The starting design was a 66-residue helical minibinder directed against a copper(I)-binding protein from Thermomonas. Its first helix lay across the target's strands, and its second along a proline-rich target loop.

Target sequence: MDKSNGSKTWAGMGRLAAGGLALALALPALAGGKPAVQVQEAWMRATPPGAKVAGGFMTLVNPTAQDDRLLRVDSPEAARVELHETRSEGGVMRMRALPDGLVVPAHGQVQLKPGSYHLMFIQPRRALEAEMQVPATLVFERAGAVPVTFQVRALGAR

Starting sequence: MEEEELDRDDAYELIFFVEFQLDNGEFSKEDFLDEYRYLVRLFAKYGNPEIEYLLAKLYNRYEALQ

In silico complex, binder last:
């Protein structure tokens, strides 16, 4: 009779190791007592030859009952990071800085993607190539500092 | 693994990033030409007249700054 099948493997390994990962995106663990904005699918575009800036993208999910605001992004791999928006104004596409940050609505999300909100990594320390990882810290008004790793994708990827 | 294609939003992003560099950064003639030539080659395979127009405008902007 396989009693080890039902009690030990079921309780010990499958729930504790993997279950915590599954809940982190939908119901963040609030071990510190502070609600957290979650970062999904953080990626950067590889830099073209000669480029001195790189684009960064992600989805920000706010499961909390209060609006939050991304105030700034810091990375040791760039001189600075700026928040920008591309939008149509009078039928003309324009890019503008967001010096007051980016609101992440209560119980909502905001997507940073090409043609919309995005990060500009100014003066990357080196050319960015596919498969590289770029560490950064997002600083939110309510959630505080949230570490994130951006995955660099080939220039034609999304 | 699906094949990825660049679209209009990708082109605007890449071109606006070059414009940002022209306006705000240390962006030598050689750096601009390297990036510009790469973008021209990258988008040539799509044959999109709007993108080709934007690339031509970008080059004219660069020349005006020289």

Binder residues F16, F17 and F20 covered a largely nonpolar patch, while D7, D10 and E13 paired with target arginines. All structures and binding outcomes described here are computational predictions, not experimental measurements. Every mutation was made in the binder, and each variant was compared with the parent sequence, the best design up to that point.

Trial 1 introduced L6I/F20M. L6 had touched target G156, and F20 had sat among target V53, H84, M95, M120 and I122. With these mutations, the predicted hold on the target loosened greatly, and no reliable pose emerged. A flexible methionine may fill that site less well than a ring, although neither change was tested alone.

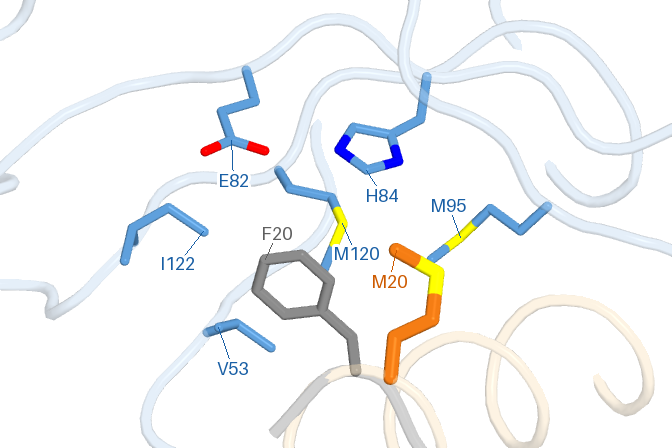
F20M overlaid on the parent pose near target V53, H84, M95, M120 and I122, with the old side chain gray, the new one orange and target residues blue. In every panel, a dashed line is a polar contact in that particular model; only those that persist from model to model count as bonds in the text.

Trial 2 combined E13K/F20Y. E13 had formed a salt bridge with target R45 and touched target F57, while F20 occupied the nonpolar patch. The predicted affinity trailed far behind the parent's, and the binder could not be placed with confidence. Charge repulsion and burial of a hydroxyl were both plausible causes.

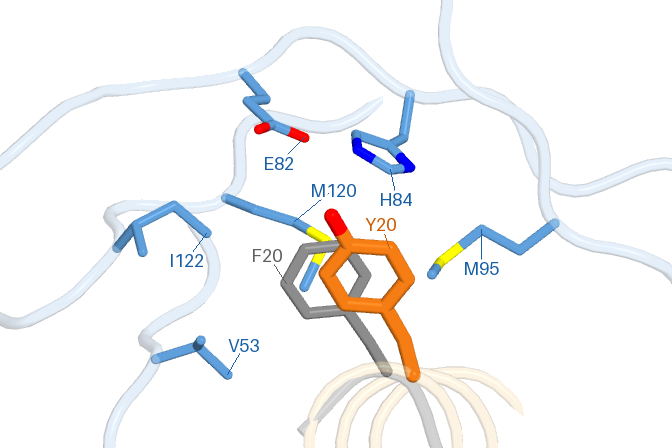
F20Y overlaid on the parent pose, with target V53, H84, M95 and M120.

Trial 3 made L6F/D10N/F17L/F20A. L6 had met target G156, D10 had paired with target R45 and R158, and the two rings had covered a surface including target V53, M95 and M120. The complex was predicted to form far less readily, with no settled geometry. Shrinking both rings probably removed much of the buried surface.

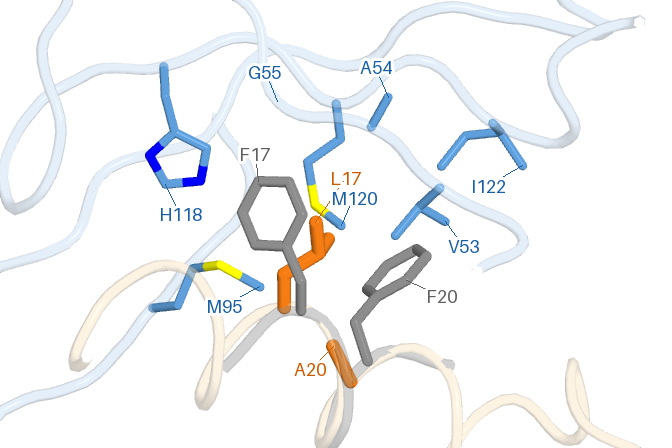
F17L/F20A overlaid on the parent pose, with target V53, M95, H118 and M120.

Trial 4 tested D7S/D31T/E35F/Y38F. D7 and D31 had formed salt bridges with target R158 and K52, respectively, while E35 and Y38 lay against the target loop around P48. The modelled hold weakened sharply, leaving no dependable pose. Losing both charge pairs may have contributed.

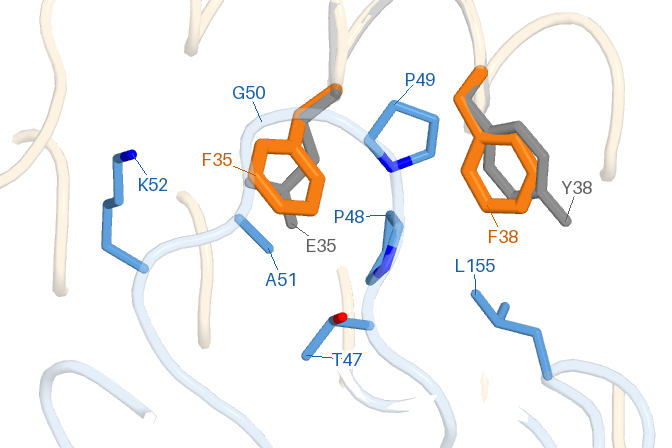
E35F/Y38F overlaid on the parent pose, with target P48, P49, A51 and L155.

Trial 5 introduced E4D/D7E. E4 had only grazed target G156, and D7 had paired with target R158. The computed affinity fell far below the parent's, and the binder's position was uncertain. Both mutations preserved charge, and the contacts did not explain so large a loss.

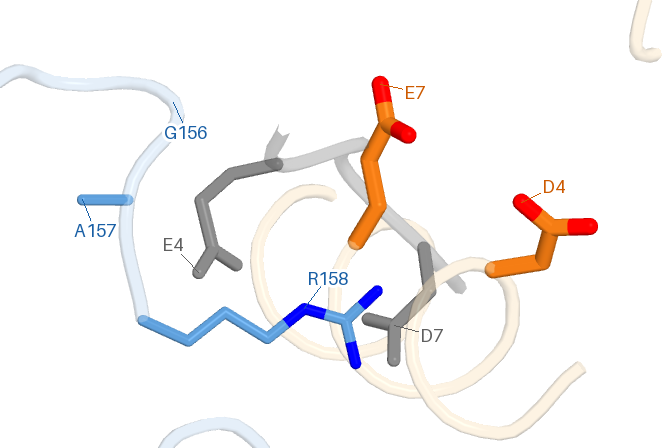
E4D/D7E overlaid on the parent pose, with target G156, A157 and R158.

Trial 6 combined E4D/D31W. E4 had been marginal to the interface, whereas D31 had touched target G50 and paired with target K52. The complex was expected to form much less readily, and no convincing pose was found. Tryptophan could have crowded the loop while removing the salt bridge, but E4D could not be excluded.

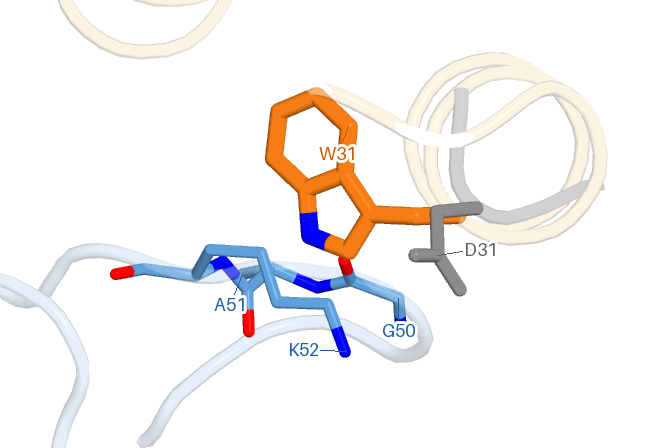
D31W overlaid on the parent pose, with target G50, A51 and K52.

Trial 7 made E13W/Y38N. E13 had engaged target R45 and F57, and Y38 had rested on target P48, P49 and L155. The predicted hold loosened greatly, without a defined binding mode. The variant gave up both a salt bridge and a ring suited to lying against prolines, either of which may have mattered.

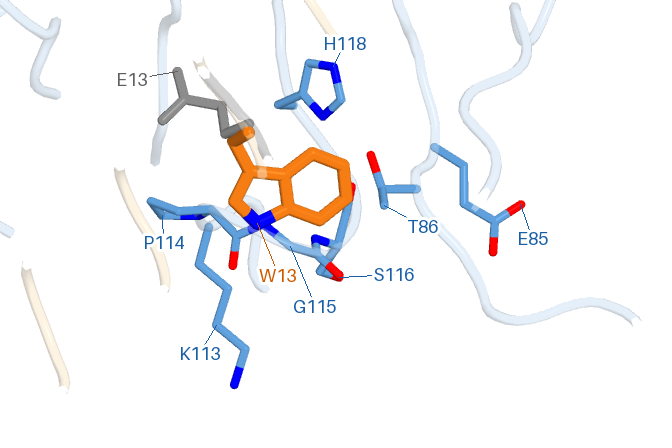
E13W overlaid on the parent pose, with target T86, P114, G115 and H118.

Trial 8 tested E35D/Y38F. E35 had touched target P48 and A51 and made a backbone hydrogen bond with target P49, with Y38 beside it on the prolines. The modelled affinity lagged far behind the parent's, and the pose was unreliable. Aspartate, shorter and less favorable in helices, may have supported this packing poorly.

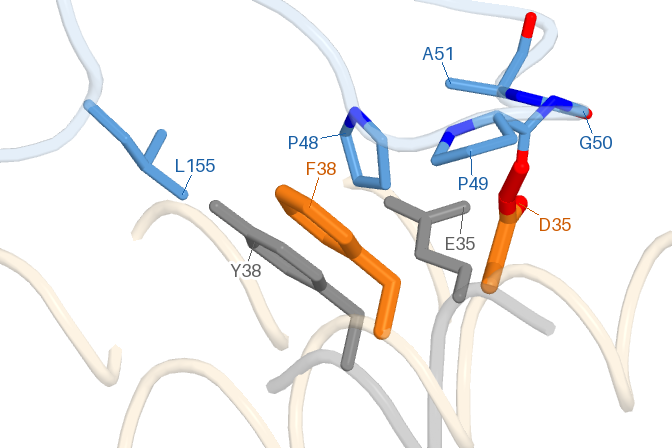
E35D/Y38F with target P48, P49, A51 and L155.

Trial 9 introduced D10I/F16L. D10 had paired with target R45 and R158, and F16 had covered target T86, M93, R94 and M95. Upon these mutations, the complex was predicted to form more readily, and the variant became the parent sequence. I10 lay against target R45 and G156, L16 retained only target M93, and binder E26 gained a hydrogen bond to target Q123. Nonpolar contact with the arginine's stem may have compensated for the lost salt bridges, though the two mutations were not separated.

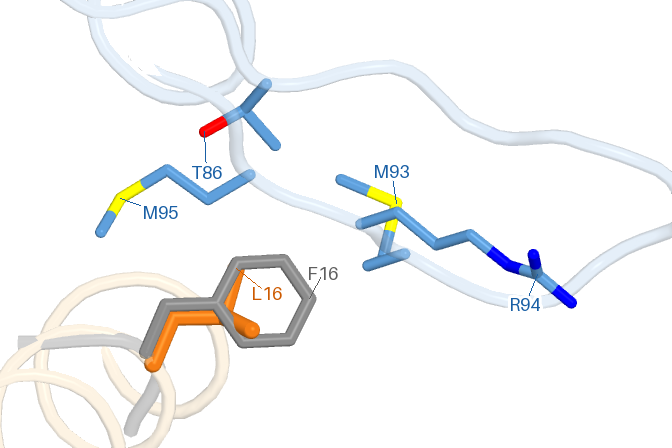
F16L with target T86, M93, R94 and M95.

Trial 10 combined A11V/D31T/E35F/L39I. A11 had made no stable contact, L39 had just reached target P48, and D31 and E35 had engaged the target loop from P48 to K52. The computed hold slackened greatly, and no trustworthy pose remained. As in trial 4, D31T removed a salt bridge, and the added β-branched residues may also have strained the helices.

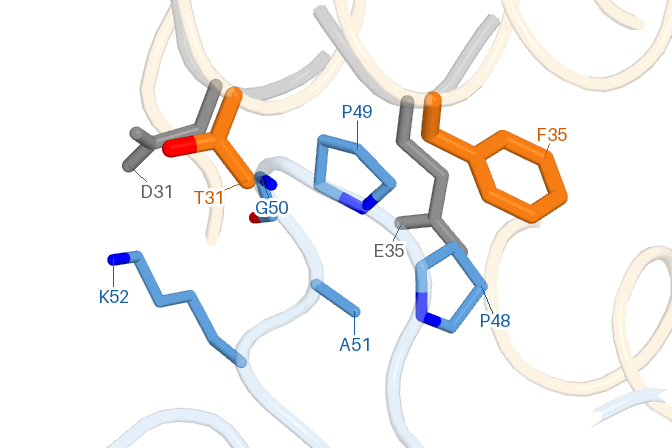
D31T/E35F overlaid on the parent pose, with target P48, P49, A51 and K52.

Trial 11 made F20L/D34E. F20 had still occupied the site lined by target V53, H84, M95, M120 and I122, while D34 had skimmed target P49 and G50. The predicted affinity fell far short of the parent's, with no clear placement. Together with the earlier replacements, this suggested that the site favored phenylalanine specifically.

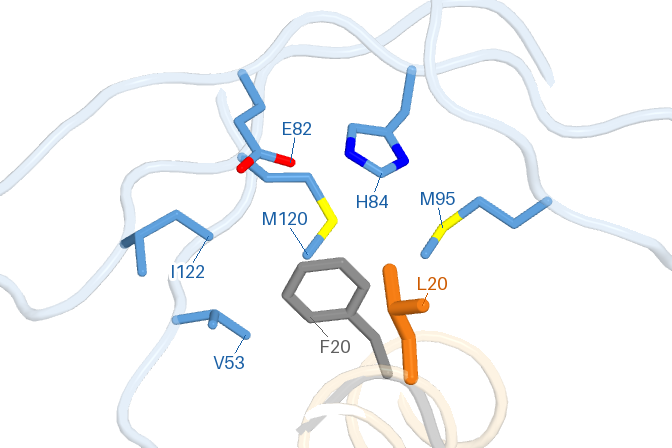
F20L overlaid on the parent pose, with target V53, H84, M95 and I122.

Trial 12 tested L6D/E13D/L16D/L42E. E13 had paired with target R45 and L16 had touched target M93, while L6 and L42 lay marginally near target G156 and L155, respectively. The complex was expected to form far less readily, and its geometry was unresolved. Replacing three leucines with acids probably cost nonpolar packing, and D13 may have been too short to reach the arginine.

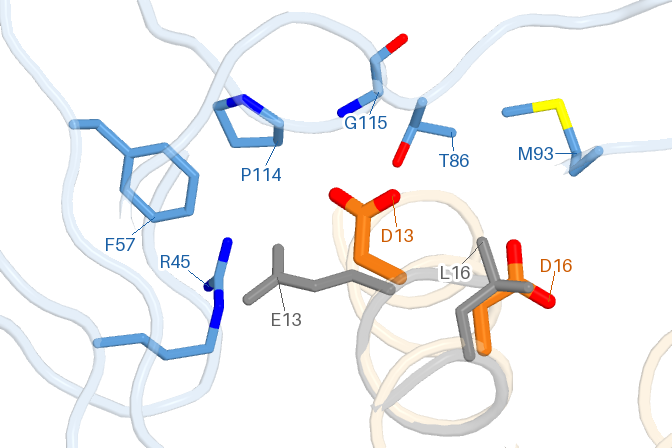
E13D/L16D overlaid on the parent pose, with target R45, F57, T86 and M93.

Trial 13 introduced F27L/Y38F. F27, in the binder's loop, had touched target K52, and Y38 had covered target P48, P49 and L155. The modelled hold loosened, and the pose shifted. L27 made no lasting contact, F38 moved to target G50 and A51, and binder F17 left target G55 and H118 while gaining target H84. F27 may have helped keep the binder in register.

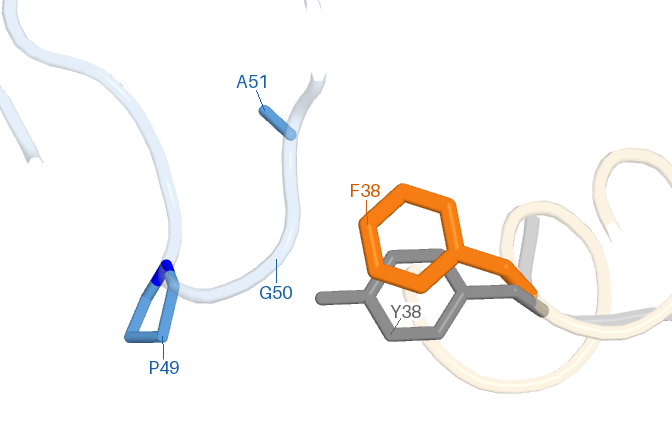
Y38F with target P49, G50 and A51, with the old binder overlaid on the new pose.

Trial 14 combined E26L/P49K. E26 had formed a salt bridge with target R80 and hydrogen bonds with target Q123, while the binder's own P49, in its third helix, had no stable target contact. The predicted affinity far exceeded that of the parent, and both mutations were carried forward. L26 settled against target K52, I122 and Q123, whereas K49 stayed out of the interface. Leucine plausibly extended the nonpolar patch around binder F20, but removing a helical proline may also have helped the fold.

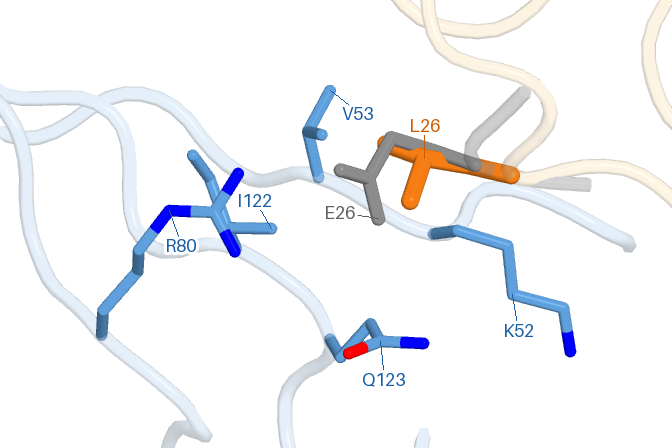
E26L with target K52, R80, I122 and Q123.

Trial 15 made E13D/F17Y/L26I/E35Q. E13 had paired with target R45, and F17 had lain on target V53, G55, M95, H118 and M120. L26 had met target K52, I122 and Q123, and E35 the target's proline-rich loop. The complex was predicted to form much less readily, with no credible pose. A buried hydroxyl or a shortened acid could have been responsible, but no mutation was isolated.

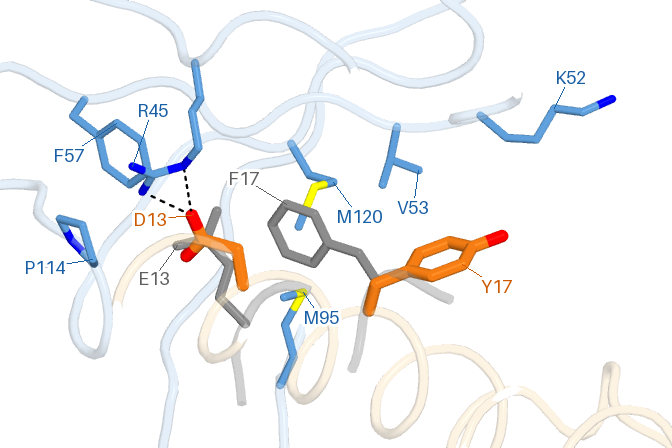
E13D/F17Y with target R45, V53, F57, M95 and M120.

Trial 16 tested D7N/E13K. D7 and E13 had formed salt bridges with target R158 and R45, respectively. The computed hold weakened greatly, and the binder found no consistent position. Both charge pairs were removed and, as in trial 2, the lysine was likely repelled by target R45.

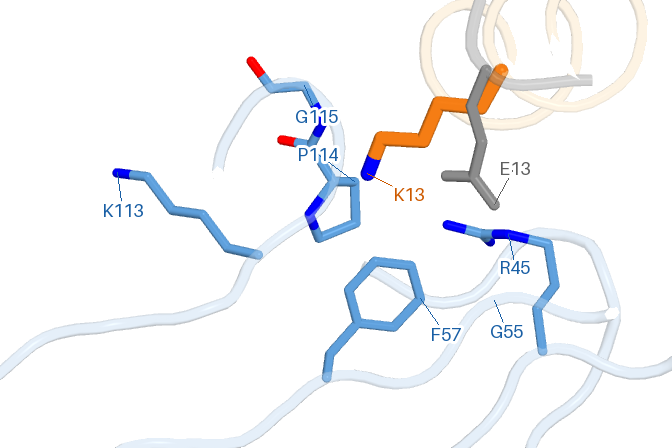
E13K overlaid on the parent pose, with target R45, F57, P114 and G115.

Trial 17 introduced E5K/E35L. E5 had no stable contact, while E35 had touched target P48 and A51 and hydrogen-bonded to target P49 through its backbone. The predicted affinity roughly equaled that of the parent sequence, which was retained. K5 stayed clear of the target, and L35 preserved the earlier contacts while adding target G50. The charge at position 35 therefore appeared dispensable, consistent with a hydrogen bond made by the main chain.

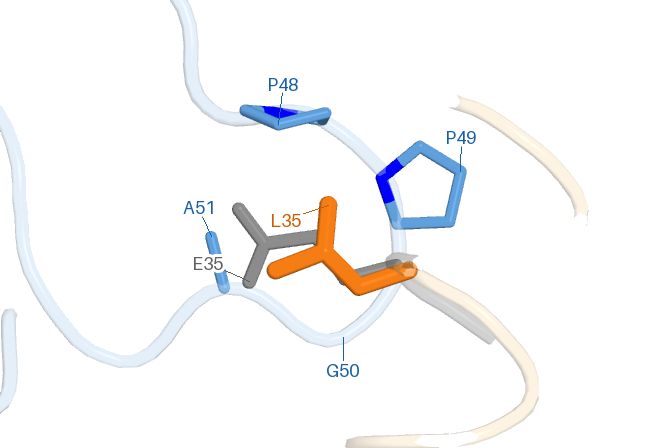
E35L with target P48, P49, G50 and A51.

Trial 18 combined L6I/L14F/V18L/Y38F. L6 had grazed target G156, L14 had lightly met target R45, P48 and L155, V18 had no stable contact, and Y38 had covered target P48, P49 and L155. The complex was predicted to form more readily, and all four mutations were kept. F14 packed against the three residues that L14 had only brushed, F38 preserved the tyrosine's contacts, and I6 and L18 made no lasting ones. The larger ring at position 14 probably filled a gap, although it was not tested alone. L6I and Y38F, previously seen only in poorer variants, were evidently tolerable here.

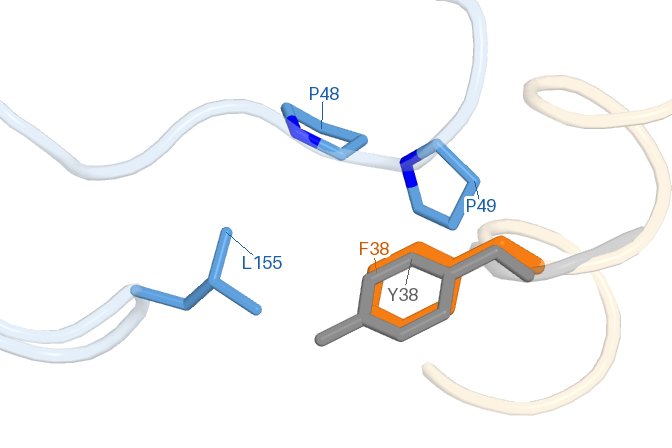
Y38F with target P48, P49 and L155.

This variant was the best overall, with a confidently modelled interface and predicted binding far stronger than that of the starting design. It carried L6I/D10I/L14F/F16L/V18L/E26L/Y38F/P49K.

Final sequence: MEEEEIDRDIAYEFILFLEFQLDNGLFSKEDFLDEYRFLVRLFAKYGNKEIEYLLAKLYNRYEALQ

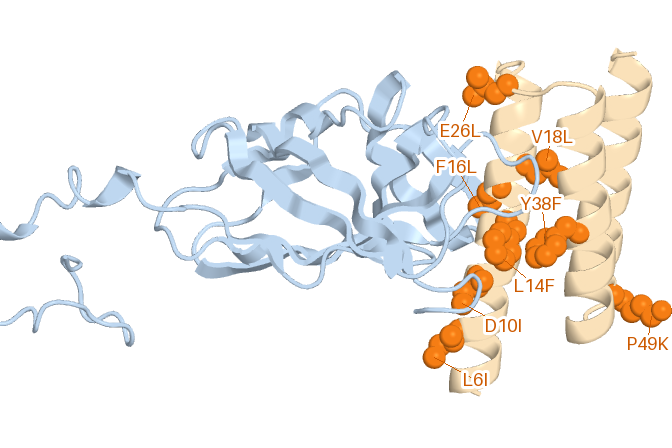
The final complex, with the target pale blue, the binder pale orange and the side chains that differ from the start as orange spheres.

The predictions favored a nonpolar core of binder F17 and F20 over target V53, M95 and M120, flanked by leucines at position 16, against target M93, and position 26, against target I122. They also favored isoleucine at position 10 beside target R45, and aromatic rings at 14 and 38 against target P48 and L155. Around this core, the best designs kept E13 paired with target R45, D31 paired with target K52, and Q21 hydrogen-bonded to the backbone of target K52 and V53. Position 35 accepted glutamate or leucine against the proline-rich loop. Because mutations always came in groups, these preferences remained inferences. The predictions argued against shrinking or hydroxylating F17 and F20, shortening E13 or reversing its charge, replacing D7 or D31, and putting acids in place of interface leucines.